# A nanobody against the helical face of a TPR protein

The surface this nanobody covers is built mostly from helices, with aromatic and aliphatic side chains lying among a few charged ones. It belongs to a tetratricopeptide TPR_2 repeat protein from Pseudanabaena sp. ABRG5-3, and the sequence used may be just one domain. All structures and binding effects described here are computed, not measured.

Target: MYFYLNPQPSYALPQQSPTLISSLDAAALYARGVQKQRKGDFKGAIADYTASIRLNPKNADAYFNRGFVNRIRELGGNL

Starting nanobody: EVQLVESGGGLVQPGGSLRLSCTASGMISGGPVMGWYRQAPGNQRELAATIVNEDVTIYADSVKGRFTISRDKNTVYLQMNSLKPEDTAVYYCHLFMRGPRYTFRDYWGQGTQVTVSS

Numbering is sequential along each chain, rather than by an antibody scheme. At the outset, the nanobody's CDR3 loop lies across the target's Phe64, Gly67 and Phe68, with salt bridges to the target's Asp61 and Arg71. CDR1 and CDR2 add hydrophobic contacts, and the framework meets the target's Leu75 and Leu79. Each mutant alters the nanobody and is compared with the template, the best design up to that point.

## 1. p.Ile58Val

The CDR2 mutation p.Ile58Val is predicted to leave binding about the same. Valine, one carbon shorter, keeps isoleucine's contact with the target's Phe42 and also meets its Arg38. Elsewhere, the binder's Phe96 picks up the target's Arg71. Either branched side chain seems adequate beside Phe42, and the template is unchanged.

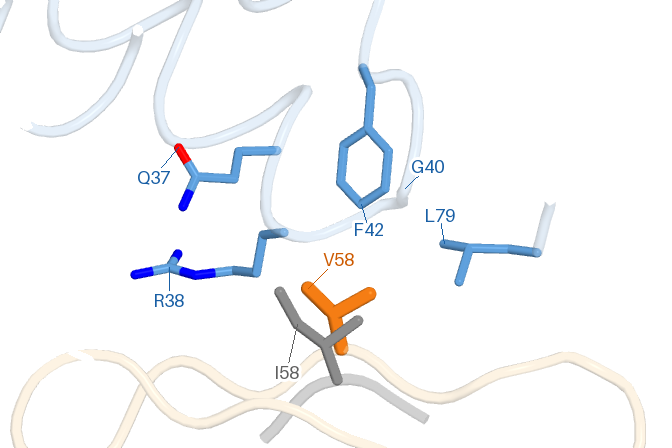
The p.Ile58Val site near the target's Arg38 and Phe42, with the old side chain gray, the new one orange and target residues blue. In every panel, a dashed line is a polar contact in that particular model; the text counts only contacts that most of the models share.

## 2. p.Val33Ala

In CDR1, p.Val33Ala brings a large predicted gain. Alanine rests against the target's Phe64 and Phe68, just as valine does. The binder's Phe96 gains the target's Arg71, but it also does so in mutant 1, to no benefit. The contacts therefore leave the gain unexplained, although a lone methyl group may let the two rings sit more comfortably against the binder. This mutant becomes the template.

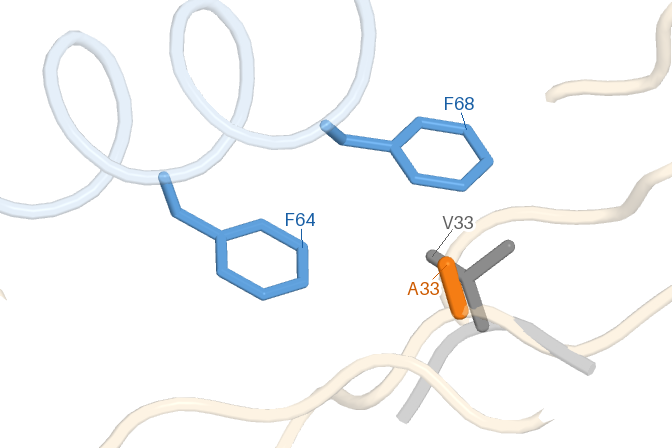
The p.Val33Ala site with the target's Phe64 and Phe68.

## 3. p.Phe96Leu, p.Met97Thr and p.Tyr102Leu

Together, the CDR3 mutations p.Phe96Leu, p.Met97Thr and p.Tyr102Leu are predicted to impair binding severely. The binder's Phe96 spans the target's Phe64, Gly67, Phe68 and Arg71; leucine keeps the last two and adds Ile72. Thr97 loses methionine's faint contact with the target's Phe64, and Leu102 retains the target's Ala60 but not Tyr63.

The binder's Ala33 and Thr50 also lose the target's Phe64 and Phe68, respectively. Removing two rings probably loosens the fit on this aromatic surface, though no single mutation can be blamed. All three are dropped.

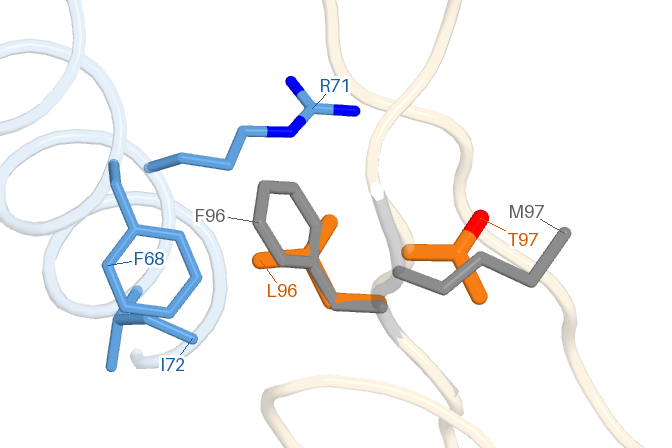
The p.Phe96Leu and p.Met97Thr sites with the target's Phe68, Arg71 and Ile72, the old binder overlaid on the new pose.

## 4. p.His94Tyr

With p.His94Tyr, at the base of CDR3, the nanobody is predicted to bind more tightly. Histidine only grazes the target's Leu75, whereas tyrosine settles against it. The larger ring plausibly offers leucine a better nonpolar surface. Other contacts form too: the binder's Leu47, Val56 and Ile58 reach the target's Ile72, Val34 and Leu79, respectively. Tyr94 joins Ala33 in the template.

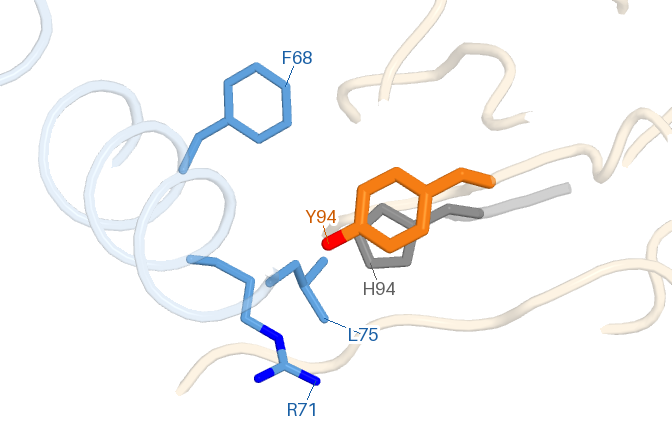
The p.His94Tyr site with the target's Phe68, Arg71 and Leu75.

## 5. p.Met97Gln

The CDR3 mutation p.Met97Gln is predicted to be harmless, but no help. Both side chains merely brush the target's Phe64, which may be why a polar amide can stand in for a hydrophobic thioether. The template keeps Met97.

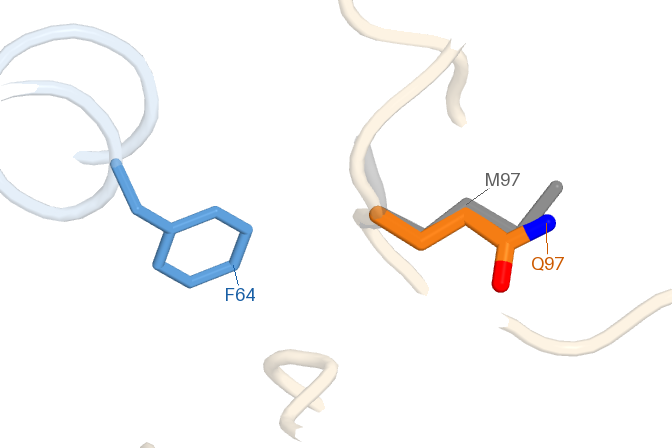
The p.Met97Gln site with the target's Phe64, the old binder overlaid on the new pose.

## 6. p.Val52Phe

A predicted loss follows p.Val52Phe in CDR2. Valine touches the target's Phe64 and Phe68, while phenylalanine keeps Phe64 but trades Phe68 for the polar Asn65. The binder's Leu47 also loses the target's Ile72. The ring may be too large for valine's place and so disturb the surrounding fit. Val52 stays.

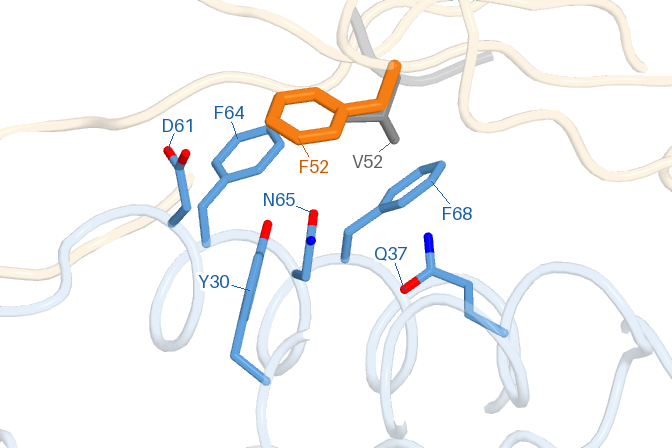
The p.Val52Phe site with the target's Phe64, Asn65 and Phe68.

## 7. p.Asp55Glu, p.Tyr59Leu and p.Phe96Val

Combining p.Asp55Glu and p.Tyr59Leu in CDR2 with p.Phe96Val in CDR3 is predicted to be very harmful. In the template, Asp55 makes a backbone hydrogen bond to the target's Arg38, Tyr59 skims the target's Leu79, and Phe96 lies at the centre of the interface. The mutant cannot be placed reliably, so its contacts are unknown. Shrinking the central ring is a plausible cause, but is not tested separately. The template stands.

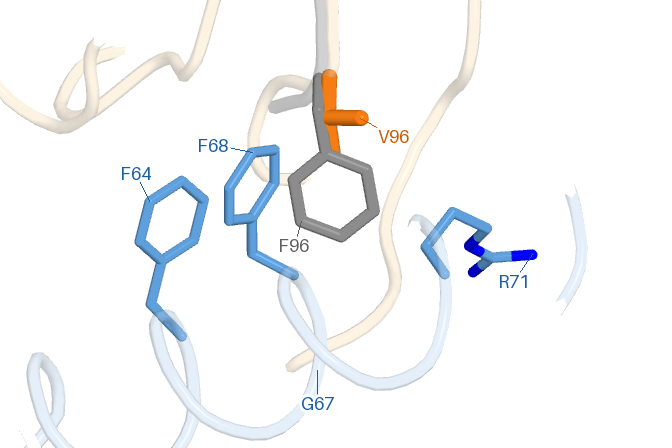
The p.Phe96Val site with the target's Phe64, Gly67, Phe68 and Arg71.

## 8. p.Asn53Thr, p.Asp55Gln and p.Ile58Trp

The CDR2 set p.Asn53Thr, p.Asp55Gln and p.Ile58Trp is predicted to improve binding. Position 53 has no lasting contact before or after, and Gln55 preserves the backbone hydrogen bond to the target's Arg38. Ile58 touches the target's Gln37, Phe42 and Leu79, whereas tryptophan lies against Phe42 and Gly40, a loop residue with no side chain to obstruct a ring.

The binder's Tyr94 also gains the target's Phe68, which may help. The benefit cannot be assigned to one mutation, and all three enter the template.

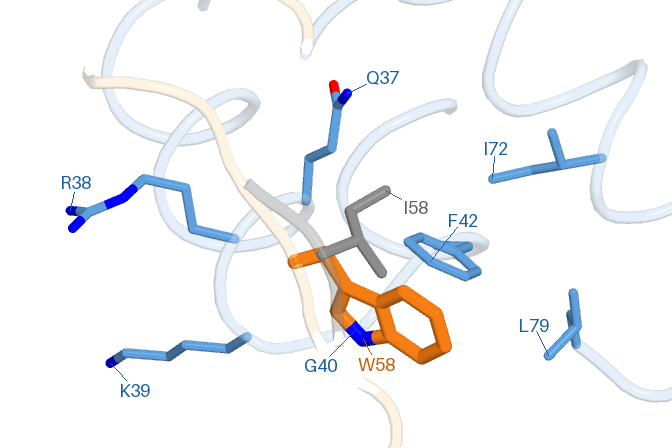
The p.Ile58Trp site with the target's Gln37, Gly40, Phe42 and Leu79.

## 9. p.Tyr94Trp, p.Phe96Leu and p.Phe104Arg

The mutant carrying p.Tyr94Trp, p.Phe96Leu and p.Phe104Arg is predicted to bind far worse. The three original CDR3 rings cover a continuous patch of the target: Tyr94 meets Phe68 and Leu75, Phe96 takes the middle, and Phe104 meets Phe64 and Gly67. No dependable arrangement emerges for the mutant. Enlarging one ring, removing another and replacing the third with a charge probably spoils the match to this largely nonpolar patch. None is kept.

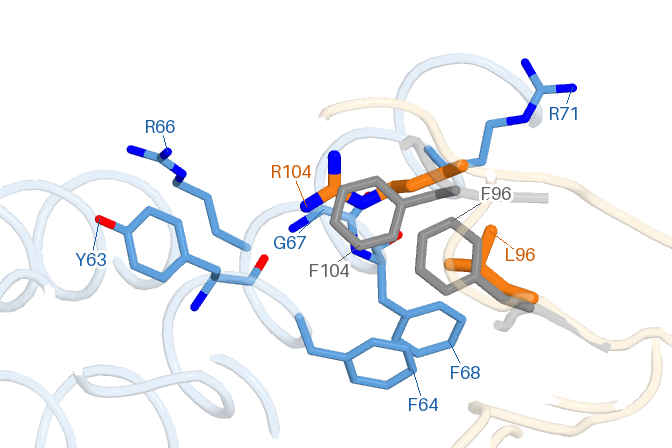
The p.Phe104Arg and p.Phe96Leu sites with the target's Phe64, Gly67, Phe68 and Arg71, the mutant overlaid on the earlier pose.

## 10. p.Thr57Val, p.Trp58Asp and p.Phe96Met

A large predicted loss accompanies p.Thr57Val, p.Trp58Asp and p.Phe96Met. In the template, Thr57 lightly touches the target's Arg38 and Trp58 covers its Gly40 and Phe42. The mutant's position on the target is uncertain. Aspartate puts a charge where a hydrophobic contact was, and flexible methionine lacks the flat face of Phe96, so either could contribute. The set is discarded.

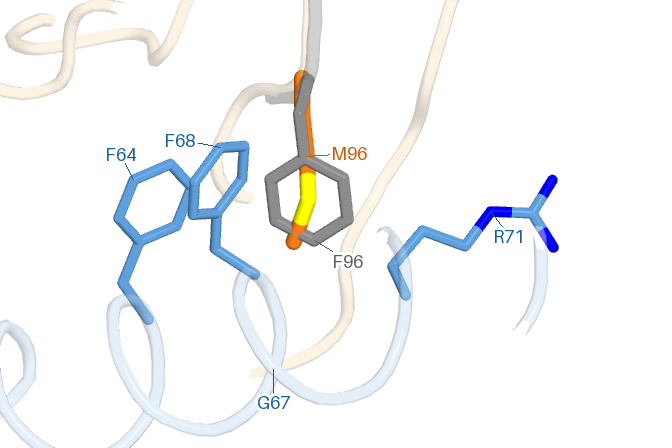
The p.Phe96Met site with the target's Phe64, Gly67, Phe68 and Arg71.

## 11. p.Arg98Met

On its own, p.Arg98Met in CDR3 is predicted to weaken binding greatly. Arginine forms a hydrogen bond with the backbone of the target's Ala60, which methionine's side chain cannot reproduce. The nanobody adopts a different pose, with Met98 against the target's Phe64, Asn65 and Phe68. The polar link apparently helps hold the loop in register, and the new packing does not compensate. Arg98 is retained.

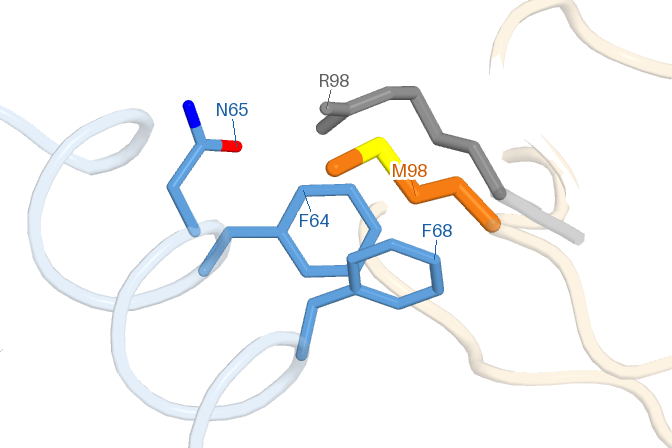
The p.Arg98Met site with the target's Phe64, Asn65 and Phe68, the old binder overlaid on the new pose.

## 12. p.Val56Trp

With p.Val56Trp in CDR2, the nanobody is predicted to bind much more weakly. Valine sits against the target's Val34. Tryptophan instead meets the target's Gly40, Phe42, Ile72 and Gly76 in an altered pose. The indole may not fit the original site, and touching more residues in a different pose need not make a better interface. The template keeps Val56.

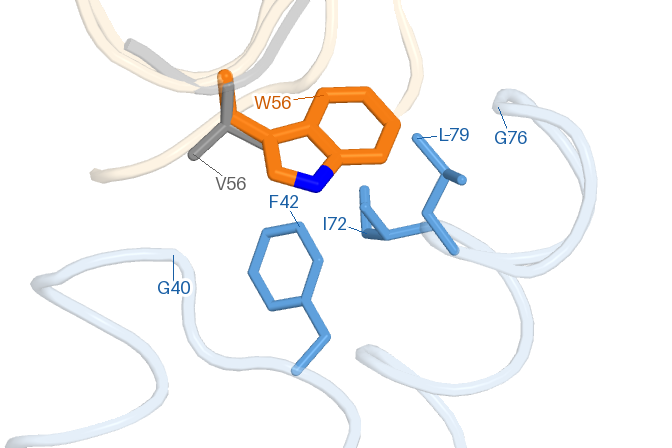
The p.Val56Trp site with the target's Gly40, Phe42, Ile72 and Gly76, the old binder overlaid on the new pose.

## 13. p.Trp58Ser

The CDR2 mutation p.Trp58Ser makes little predicted difference to binding. Serine gives up the target's Gly40 but keeps Phe42 and meets Arg38, while the binder's Leu47 also comes against Phe42, perhaps making up for the missing ring. The large side chain thus seems dispensable, which argues against crediting it alone for mutant 8. Trp58 remains in the template.

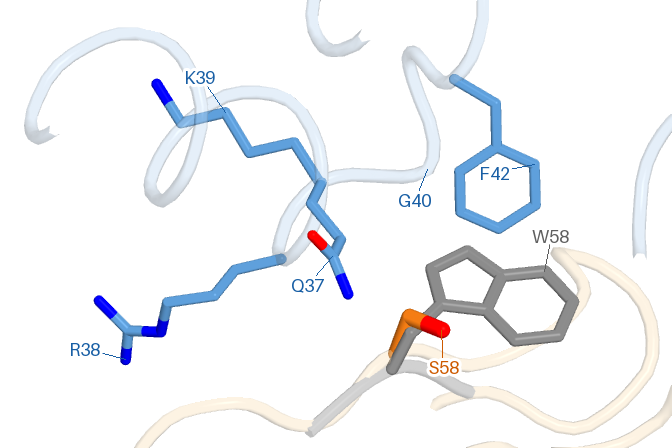
The p.Trp58Ser site with the target's Arg38, Gly40 and Phe42.

## 14. p.Thr50Ile, p.Thr57Tyr and p.Trp58Gln

Changing CDR2 by p.Thr50Ile, p.Thr57Tyr and p.Trp58Gln is predicted to be strongly harmful. The pose shifts on the target: position 50 moves from Phe68 to Leu75, position 57 from the fringe of Arg38 to that of Leu79, and position 58 from Gly40 and Phe42 to Gly76. Since serine is tolerated at 58, losing tryptophan is unlikely to be the whole explanation. Added bulk at 50 or 57 may displace the loop. The template is unchanged.

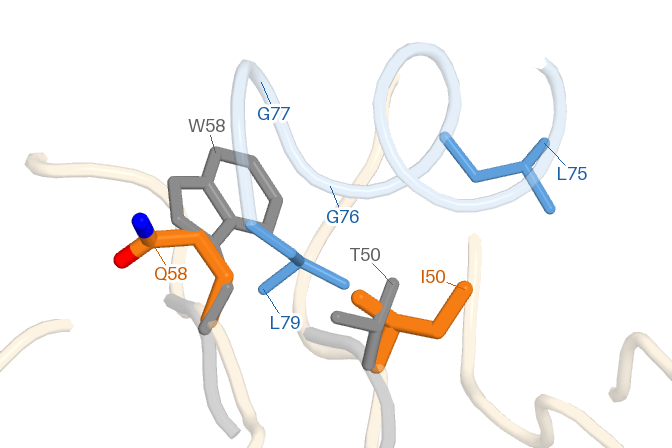
The p.Trp58Gln and p.Thr50Ile sites with the target's Leu75, Gly76 and Leu79, the old binder overlaid on the new pose.

## 15. p.Asp106Gln

The single CDR3 mutation p.Asp106Gln produces a large predicted loss. Aspartate forms a salt bridge with the target's Arg71. Glutamine still touches that arginine but is neutral, which suggests that the charge pairing matters more than simple contact. Asp106 stays.

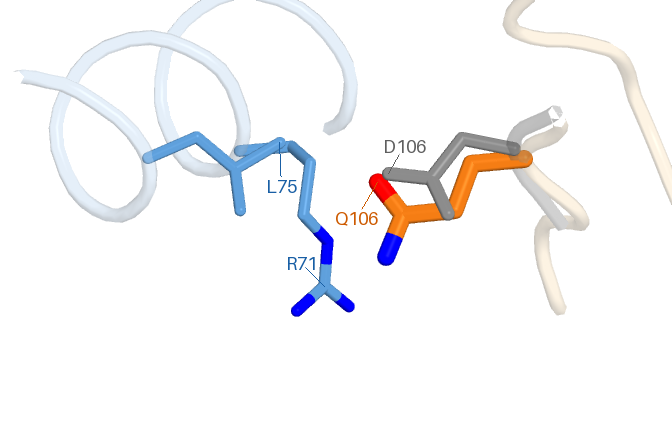
The p.Asp106Gln site with the target's Arg71 and Leu75.

## 16. p.Pro32Ile

In CDR1, p.Pro32Ile is predicted to impair binding sharply. Proline has only a glancing contact with the target's Phe64, and the mutant yields no trustworthy pose. So slight a contact does not explain the result. Proline restricts the backbone, however, and may shape the loop that presents the binder's Ala33. It is retained.

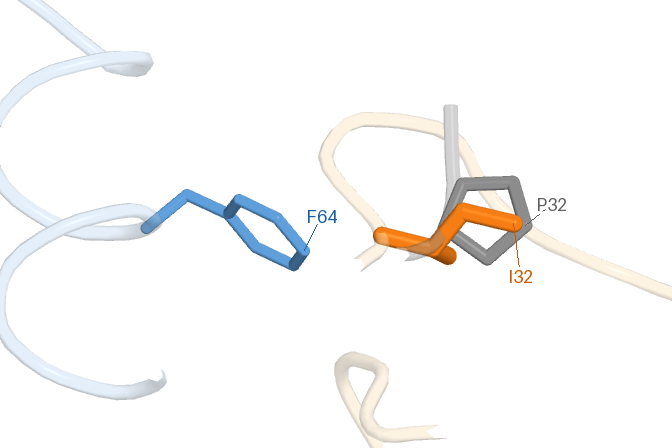
The p.Pro32Ile site with the target's Phe64, the mutant overlaid on the earlier pose.

## 17. p.Gln55Asp

Restoring the original CDR2 residue with p.Gln55Asp is predicted to be neutral. Both versions make the backbone hydrogen bond to the target's Arg38, which appears indifferent to this side-chain swap. Glutamine alone is therefore unlikely to explain mutant 8, though it stays in the template.

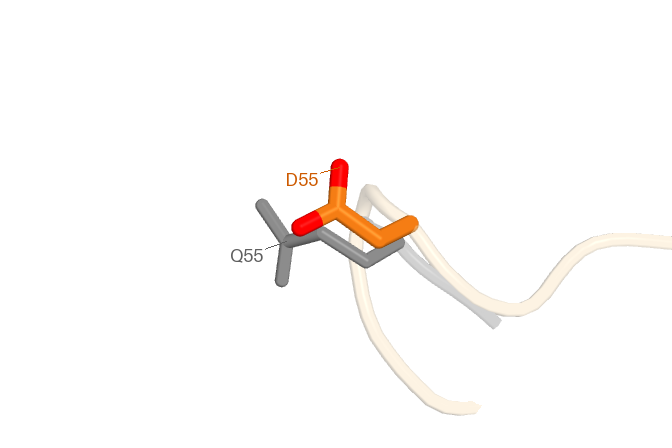
The p.Gln55Asp site, with no target residue close enough to be drawn.

## 18. p.Val52Pro, p.Val56Asn and p.Phe96Ile

The combination of p.Val52Pro, p.Val56Asn and p.Phe96Ile is predicted to bind much worse. The template's Val52 and Val56 contact the target's Phe68 and Val34, respectively, beside the central contacts of the binder's Phe96. The mutant has no reliable placement. Proline could distort CDR2, asparagine makes a nonpolar contact site polar, and isoleucine removes the ring, but these effects cannot be separated. None is adopted.

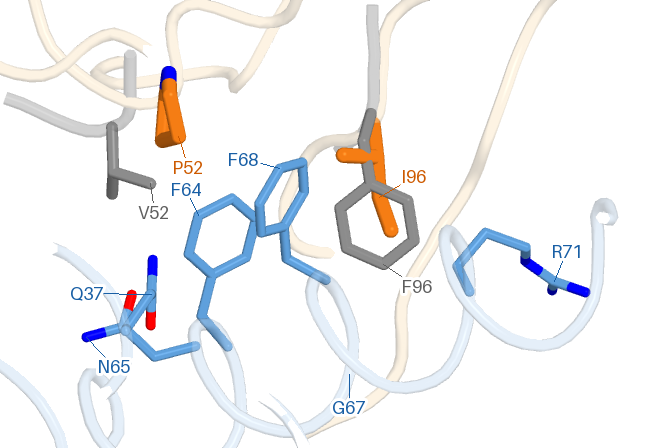
The p.Phe96Ile and p.Val52Pro sites with the target's Phe64, Gly67, Phe68 and Arg71.

## The final design and what the target favors

The best design overall is mutant 8, which carries p.Val33Ala, p.Asn53Thr, p.Asp55Gln, p.Ile58Trp and p.His94Tyr. It is predicted to bind far better than the starting nanobody, and its interface is modelled with confidence.

Final nanobody: EVQLVESGGGLVQPGGSLRLSCTASGMISGGPAMGWYRQAPGNQRELAATIVTEQVTWYADSVKGRFTISRDKNTVYLQMNSLKPEDTAVYYCYLFMRGPRYTFRDYWGQGTQVTVSS

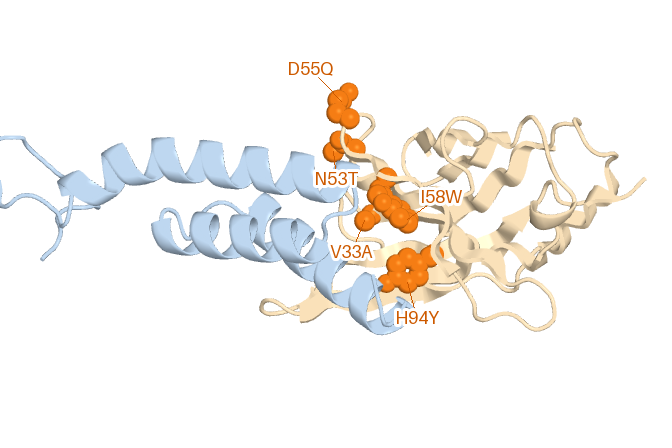
The final complex, with the target pale blue, the binder pale orange and the side chains that differ from the start as orange spheres.

The predictions favor aromatic cover for the target's helical stretch from Phe64 to Leu75, supplied by the binder's Tyr94, Phe96 and Phe104, with framework Leu47 and Trp108 alongside. Every mutant lacking Phe96 suffers a large predicted loss, though each carries other mutations too. Two polar links flank this patch: the binder's Arg98 to the backbone of the target's Ala60, and the binder's Asp106 to the target's Arg71.

Around the rings, the predictions favor compact binder side chains: alanine at 33 against the target's Phe64 and Phe68, valine at 52 and 56, and proline at 32. Binder positions 55, 58 and 97 accept some variety. The changes to avoid are large rings at 52 or 56, loss of Pro32, loss of either polar link and, less certainly, replacement of Phe96.